# Fitting a nanobody to an archaeal thioredoxin-like fold

The target, a thioredoxin-like fold domain-containing protein from Archaea, poses a problem of mixed chemistry. Across the helices, strands and loops of this site, acidic and basic side chains lie close together, interspersed with methionine and aromatic rings. A binder has to cover the nonpolar surface while finding partners for the charges it shields from water.

The target sequence, which may be one domain of the protein: MKMTTVELYYSDTCLTCHQVRALLMETLPKTVKFKEINTSYPEGKQKASELNIMSVPTVVIDKDVVFVGRVSKDELLKELSLRK

The starting nanobody (VHH): QVQLVESGGGLVQPGGSLRLSCAASGFDFDDYKINWVRQPPGKGLEWVSGIYIKYDRETYADSVEGRFTIIRDNDKKMVYLQMTSLKTEDTAVYYCAKDKFYAYRGRYYYYGMDSEGQGTQVTVSS

The predicted pose of the binder on its target:
């Protein structure tokens, strides 16, 4: 059984990122593995660079860059339903 | 007054274990994400792990996932970092820090990440 992994790339100073953080915390079921990559720190910045993630917020689901920028609850729920 | 106080650091050998403590006071514990960040000698800060208290969701940097566990005790307002399989590159001063964000009437609030204590030194050396 594969567990869906949702990764959020964000930075501390990115206001839109924190809206996406709140949405993910309110919406993601516990069966989804959540990882966050804070690009304000060197490890996170390096990982974003290696994956050619050039802006935040960026949401990656499993290996796919799915959302860049703002995301709505409906968009997120639709995408998660495709991974059940 | 200091709202987050770190303790539990020490000298351990590679492969060893250590538990760090972060005592919280003076704020609504559930409203915050509590984080561990560290500063290795001569380097900048690195984010290690965090826990979204309200949502009971833990996150980890890739470099520590599988080795470190963040744990909370809401009754005591404590967050712990259980470290195992320690490596020399884990040597650092460890700080706990809070950040807060929430939605109210369609608006999101962000208060930054605060580290108020002096940190606790972890040294991994043979």

Residues are numbered sequentially along each chain, not by an antibody scheme. However plausible they look, the structures and binding effects described here are computed predictions, not measurements. Each variant is made from and compared with the baseline, the best design so far.

## CDR2 and CDR3 around the target's His18 to Glu26 helix

Changing the binder's Tyr52 to Asp makes predicted binding far weaker. In the baseline, this CDR2 tyrosine hydrogen-bonds to target Arg21 and Glu36 and lies against Met25 and Glu36. With aspartate, no reliable binding arrangement emerges. The short acid probably cannot cover Met25 or reach the same partners, and it brings negative charge toward Glu36.

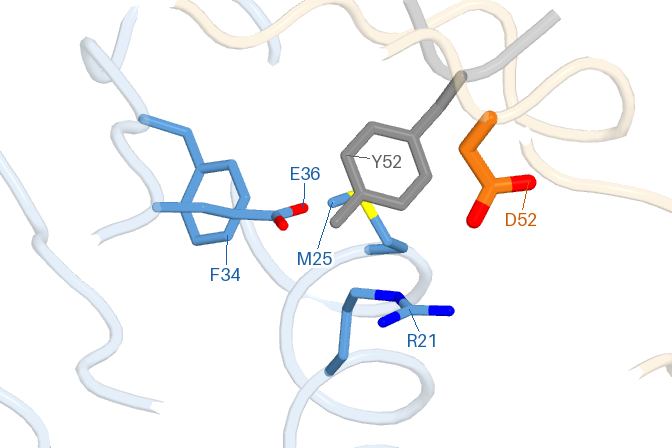
Binder Tyr52 (gray) to Asp (orange), with target Arg21, Met25, Phe34 and Glu36 in blue. The close-ups each come from a single predicted structure, whose polar contacts are dashed; the text goes by what most predictions agree on, which may be fewer bonds.

In CDR3, Tyr110 to Pro gives a much poorer predicted binder. The tyrosine rests against target Asp12 and His18, whereas the proline variant cannot be placed with confidence. Proline removes the aromatic ring and restricts the backbone, and either effect could be responsible.

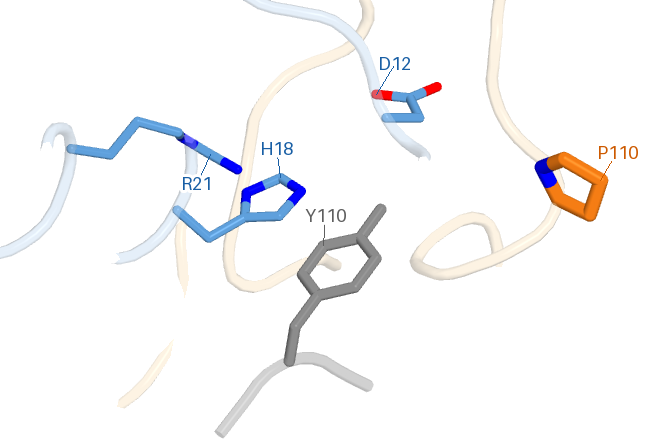
Binder Tyr110 to Pro, overlaid on the baseline pose, with target Asp12, His18 and Arg21.

With Tyr52 to Asn, the modelled interaction gets far weaker. Asparagine is neutral and can form hydrogen bonds, yet it yields no dependable complex in place of the one where tyrosine links target Arg21 and Glu36. Added charge therefore cannot be the whole explanation at this position. The ring's reach and its cover over target Met25 probably matter.

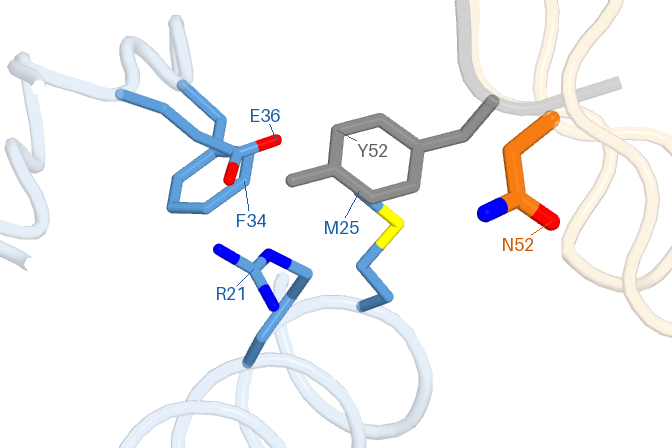
Binder Tyr52 to Asn, with target Arg21, Met25, Phe34 and Glu36.

## CDR3 along the helix face

The Tyr108 to His variant underperforms badly in silico. The original ring sits against target Ala22, and with histidine the binder's placement becomes uncertain. A smaller, more polar ring may be a poor match for the alanine methyl group, or it may alter the shape of the loop.

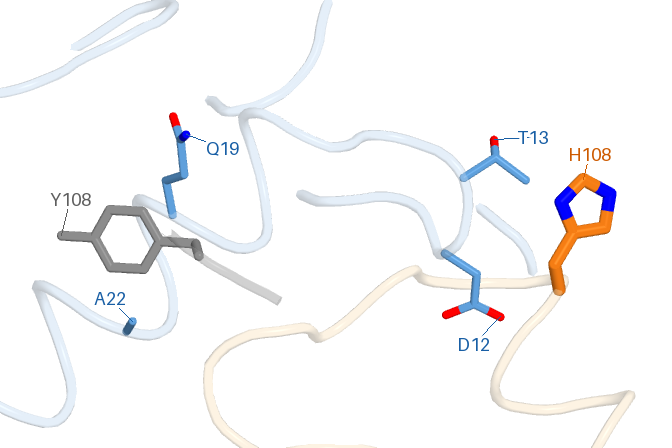
Binder Tyr108 to His, overlaid on the baseline pose, with target Asp12, Thr13, Gln19 and Ala22.

Editing binder Ala103 to Arg leaves predicted binding much weaker. The alanine only grazes target Glu26. An arginine could in principle pair with that acid, but there is no credible complex to show such a salt bridge. The loop may lack room for so long a side chain.

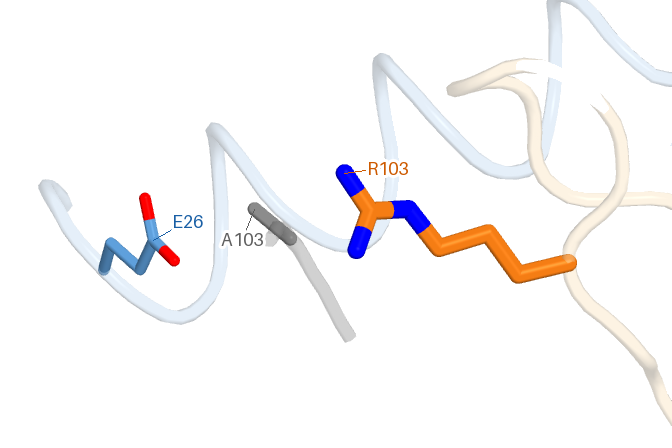
Binder Ala103 to Arg, superimposed on the baseline pose, with target Glu26.

A nanobody carrying Phe101 to Gly is predicted to bind far more weakly. The phenyl ring covers target Arg21 and Ala22, and the glycine variant has no well-defined position on the target. Removing the whole side chain probably leaves a gap and makes CDR3 more flexible.

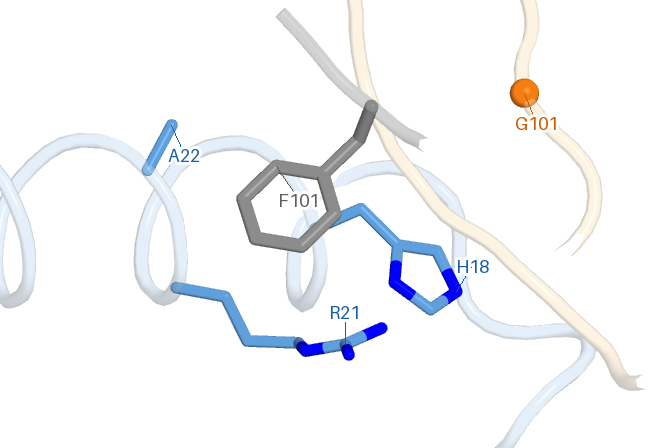
Binder Phe101 to Gly, overlaid on the baseline pose, with target His18, Arg21 and Ala22.

Asp99 to Gly produces a far poorer predicted binder. The binder's aspartate forms a salt bridge with target Arg21, and without it the complex is not reliably modelled. Binder Lys33 also lies near that arginine, so the acid may be what makes these neighbouring positive charges tolerable.

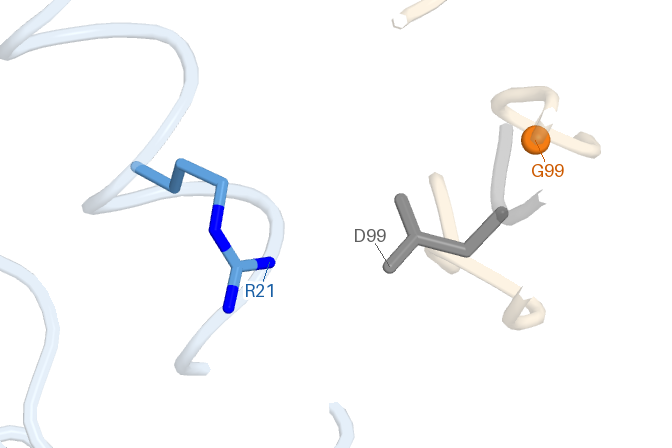
Binder Asp99 to Gly, with target Arg21.

Predicted binding is essentially unchanged by Tyr108 to Phe. Where the tyrosine meets target Ala22, the phenylalanine settles against His18 and Gln19 on the same helix. The hydroxyl appears dispensable as long as a large, mostly nonpolar ring remains. The baseline keeps its tyrosine.

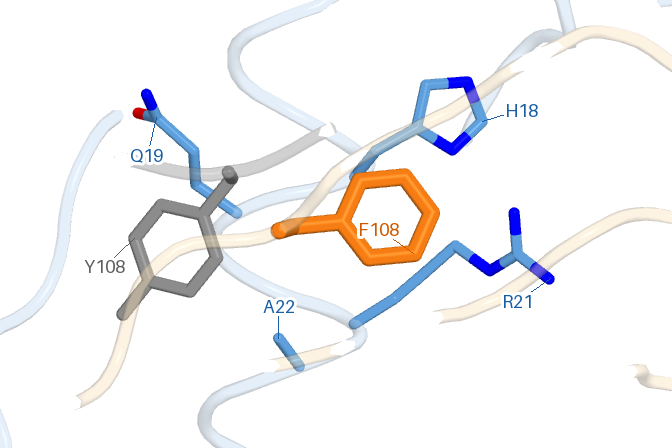
Binder Tyr108 to Phe, with target His18, Gln19, Arg21 and Ala22.

When the edit is Tyr108 to Thr, the modelled interaction gets weaker. Threonine gives up the contact with target Ala22 and finds no lasting replacement. Elsewhere, binder Ser63 loses its backbone hydrogen bond to target Glu43, and binder Glu46 comes near that same acid. A six-membered aromatic ring seems to suit position 108, although the contacts do not explain why threonine costs less than histidine.

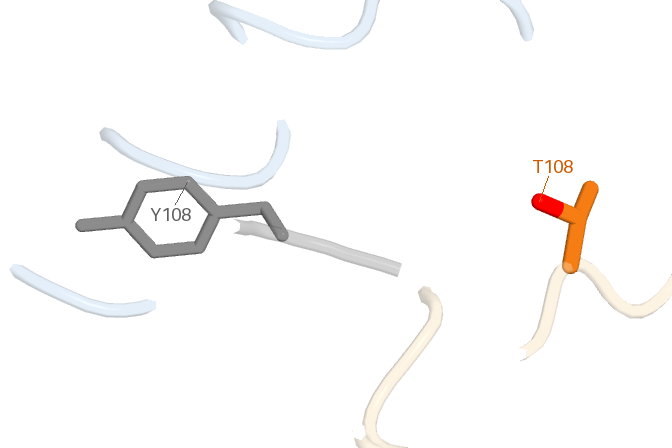
Binder Tyr108 to Thr, with the baseline binder overlaid on the new pose and no target residue near enough to draw.

## The surfaces at target Met25 and Tyr41

In CDR2, Tyr55 to Arg makes a poorer predicted binder. The tyrosine lies across target Met25 and Glu26, and its backbone hydrogen-bonds to Lys30. Arginine keeps the Met25 and Lys30 contacts and adds a hydrogen bond to the Met25 backbone, but it neither covers Glu26 nor forms a salt bridge with it. Binder framework residues Val37 and Leu45 also lose contact with target Tyr41, which suggests that the edit changes how the whole nanobody sits.

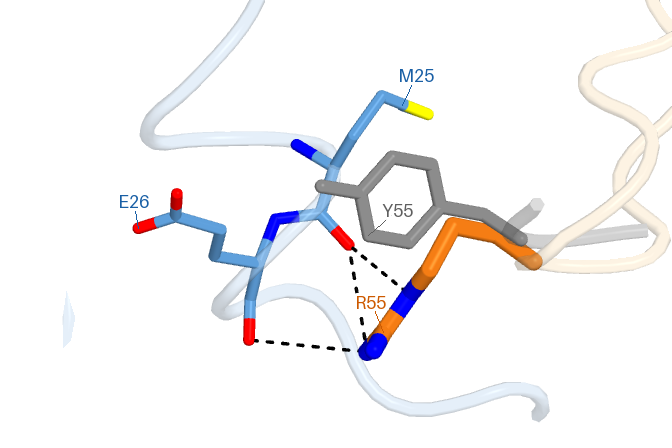
Binder Tyr55 to Arg, with target Met25 and Glu26.

Near the end of CDR3, Met113 to Leu makes the modelled interaction much weaker. The methionine only brushes target Tyr41, yet the leucine variant has no trustworthy pose. So light a contact does not explain the result. One possibility is that a branched side chain fits poorly where the loop meets the nanobody's own framework.

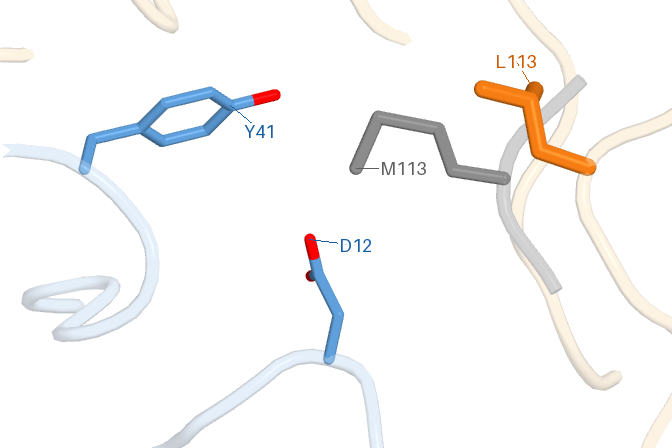
Binder Met113 to Leu, with target Asp12 and Tyr41.

The Tyr55 to Leu variant is predicted to bind much more weakly. Leucine still touches target Met25 and keeps the backbone hydrogen bond to Lys30, but the Glu26 contact disappears. Binder Val37 also parts from target Tyr41, and binder Trp47 from target Glu36. Both replacements at position 55 lose Glu26 and disturb framework contacts, so the broad tyrosine ring may help set the binder's orientation.

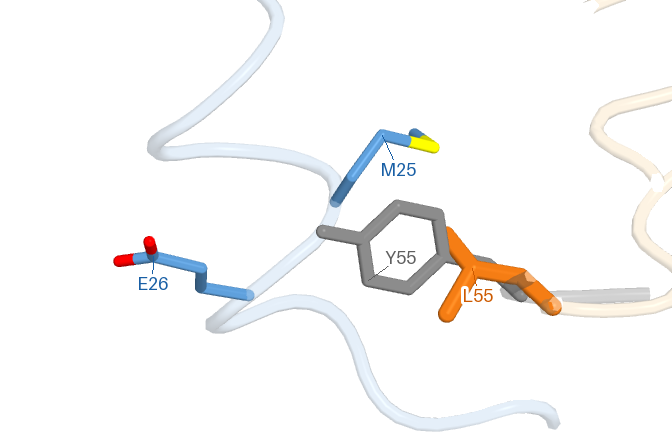
Binder Tyr55 to Leu, with target Met25 and Glu26.

## The side chains surrounding target Arg21

With Phe101 to Leu, the nanobody is predicted to bind more tightly, and this variant becomes the baseline. The phenylalanine lies against target Arg21 and Ala22, whereas leucine only just reaches Ala22, and binder Val37 loses its contact with target Tyr41. These losses do not account for the gain. Taken with the glycine result, it suggests that the position needs some nonpolar bulk and that leucine is easier to accommodate than a ring.

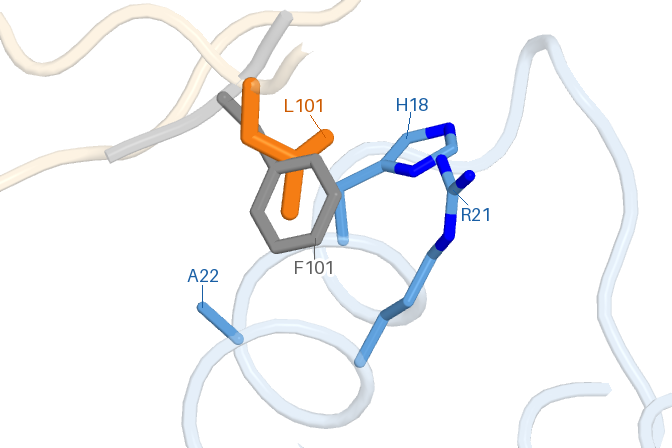
Binder Phe101 to Leu, with target His18, Arg21 and Ala22.

Against this Leu101 baseline, Tyr52 to Glu underperforms by a wide margin in silico. The tyrosine that bonds to target Arg21 and Glu36 and covers Met25 is gone, and no convincing complex remains. Glutamate reaches farther than aspartate or asparagine, but all three lack the aromatic ring, which is the likeliest common cause. Repulsion from target Glu36 may add to the cost for the acids.

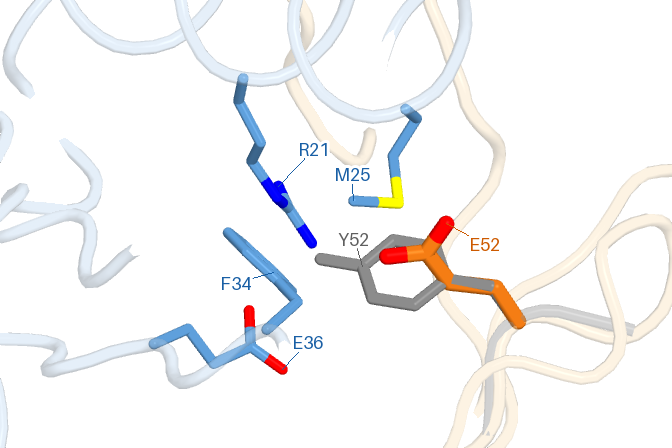
Binder Tyr52 to Glu, overlaid on the baseline pose, with target Arg21, Met25, Phe34 and Glu36.

Predicted binding is far weaker after Asp99 to Ser. Serine cannot replace the salt bridge to target Arg21, and the binder's position is left unresolved. Since serine is polar and less flexible than glycine, their shared outcome points to the missing carboxylate more than to a loosened loop.

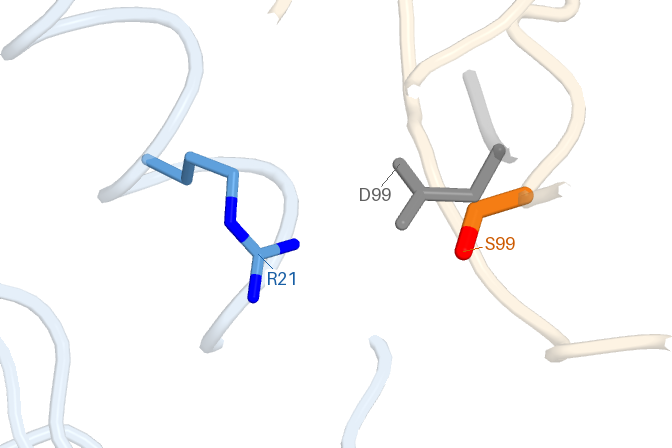
Binder Asp99 to Ser, with target Arg21.

Tyr110 to Pro, now made alongside Leu101, again gives a far poorer predicted binder. In this baseline the tyrosine leans on target Arg21 instead of Asp12 and His18, and the proline variant still has no reliable placement. The penalty thus holds with either set of partners for the ring.

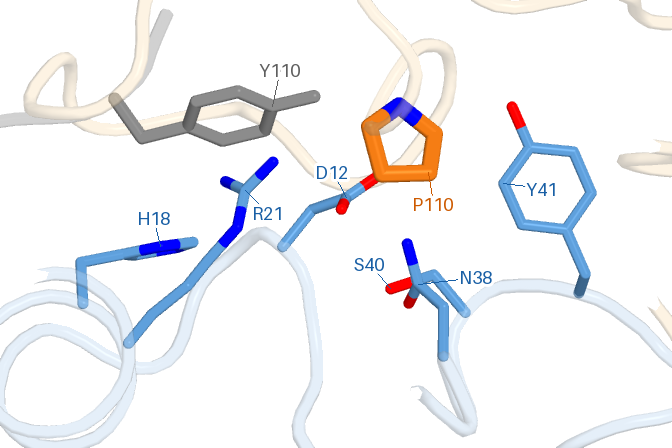
Binder Tyr110 to Pro, superimposed on the baseline pose, with target Asp12, His18, Arg21, Asn38, Ser40 and Tyr41.

Changing Tyr110 to Arg makes the modelled interaction far weaker. A positive side chain replaces the ring lying on target Arg21, and no dependable complex results. Charge repulsion may contribute. Because arginine does not constrain the backbone as proline does, loss of the tyrosine ring is the simplest explanation that covers both edits.

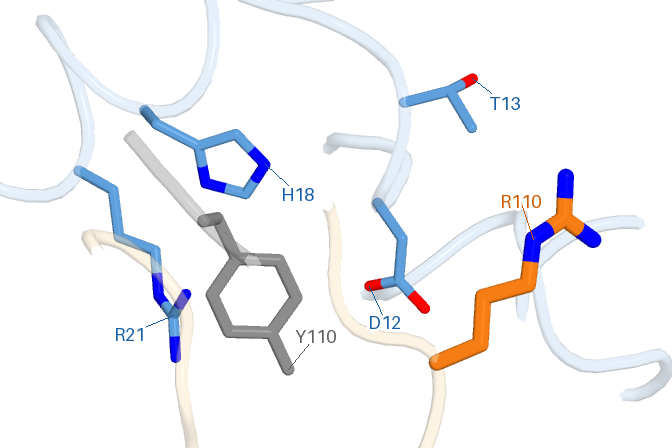
Binder Tyr110 to Arg, overlaid on the baseline pose, with target Asp12, Thr13, His18 and Arg21.

## The edge of CDR2 near target Phe34

The Glu58 to Tyr variant outperforms the baseline in silico, and the edit is kept. Old and new residues alike make only glancing contact with target Phe34, so local contacts do not explain the improvement. Farther along the binder, Asp62 gains a backbone hydrogen bond to target Glu43. Tyrosine is well suited to β-strands and may steady the segment that carries binder Arg57 and Thr59, both of which engage the target.

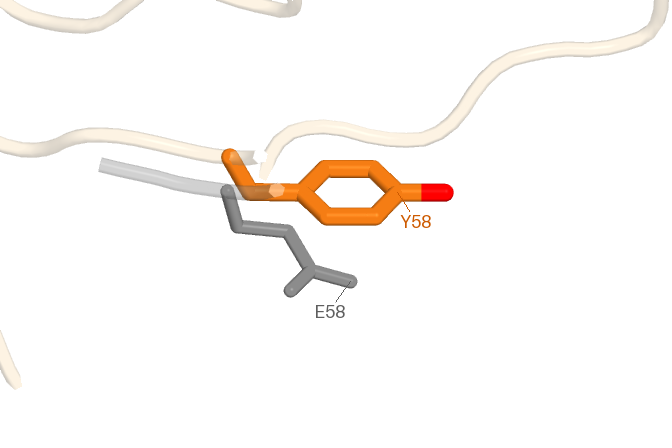
Binder Glu58 to Tyr, with no target residue near enough to draw.

## The interface as a whole

The best design combines Phe101 to Leu with Glu58 to Tyr. It is a far better predicted binder than the starting nanobody, and its interface is modelled with confidence.

Its sequence: QVQLVESGGGLVQPGGSLRLSCAASGFDFDDYKINWVRQPPGKGLEWVSGIYIKYDRYTYADSVEGRFTIIRDNDKKMVYLQMTSLKTEDTAVYYCAKDKLYAYRGRYYYYGMDSEGQGTQVTVSS

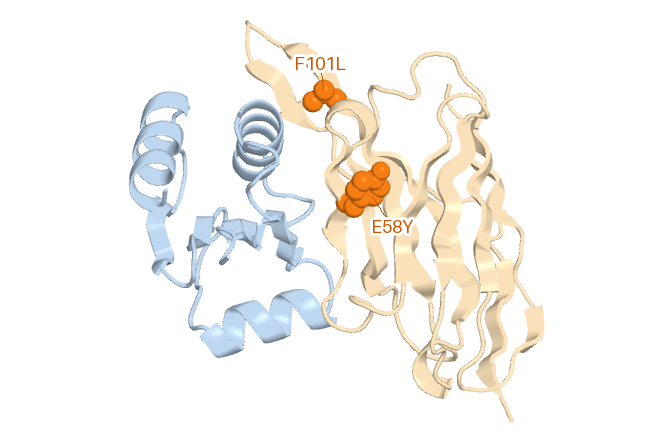
The final complex, with the target in pale blue, the binder in pale orange and the edited side chains, Tyr58 and Leu101, as orange spheres.

The predictions favor a binder that surrounds target Arg21 and Glu36 with aromatic rings and complementary charge. Binder Tyr52 hydrogen-bonds to both residues, Asp99 pairs with the arginine, and Tyr110 lies over target Arg21 and Ala22. Farther along the helix, binder Tyr55 covers target Met25 and Glu26 and, in the final model, hydrogen-bonds to Glu26. Every replacement tried at these four binder positions weakens predicted binding.

Other modelled contacts come from positions that no variant tests. Binder Arg57 lies against target Met25 and Phe34 and bonds to the backbone of Leu28, Pro29 and Val32. Binder Lys33 and Thr59 engage target Glu36, while binder Leu45 and Trp47 meet target Tyr41. Binder Asp62 pairs with target Lys35 and Lys47, and binder Glu65 with target Lys33 and Lys35.

Binder positions with little direct contact in the final model matter too. Among the residues tried, the predictions favor leucine at 101, tyrosine at 58, alanine at 103, methionine at 113, and tyrosine or phenylalanine at 108. They disfavor removing the acid at 99, stripping the side chain from 101, putting proline at 110, and trading the contacting tyrosines for charged, aliphatic or smaller polar residues. An opposite charge nearby on the target is not sufficient reason to add a charge, since acids at 52 and arginines at 55 and 103 all give poorer predicted binders.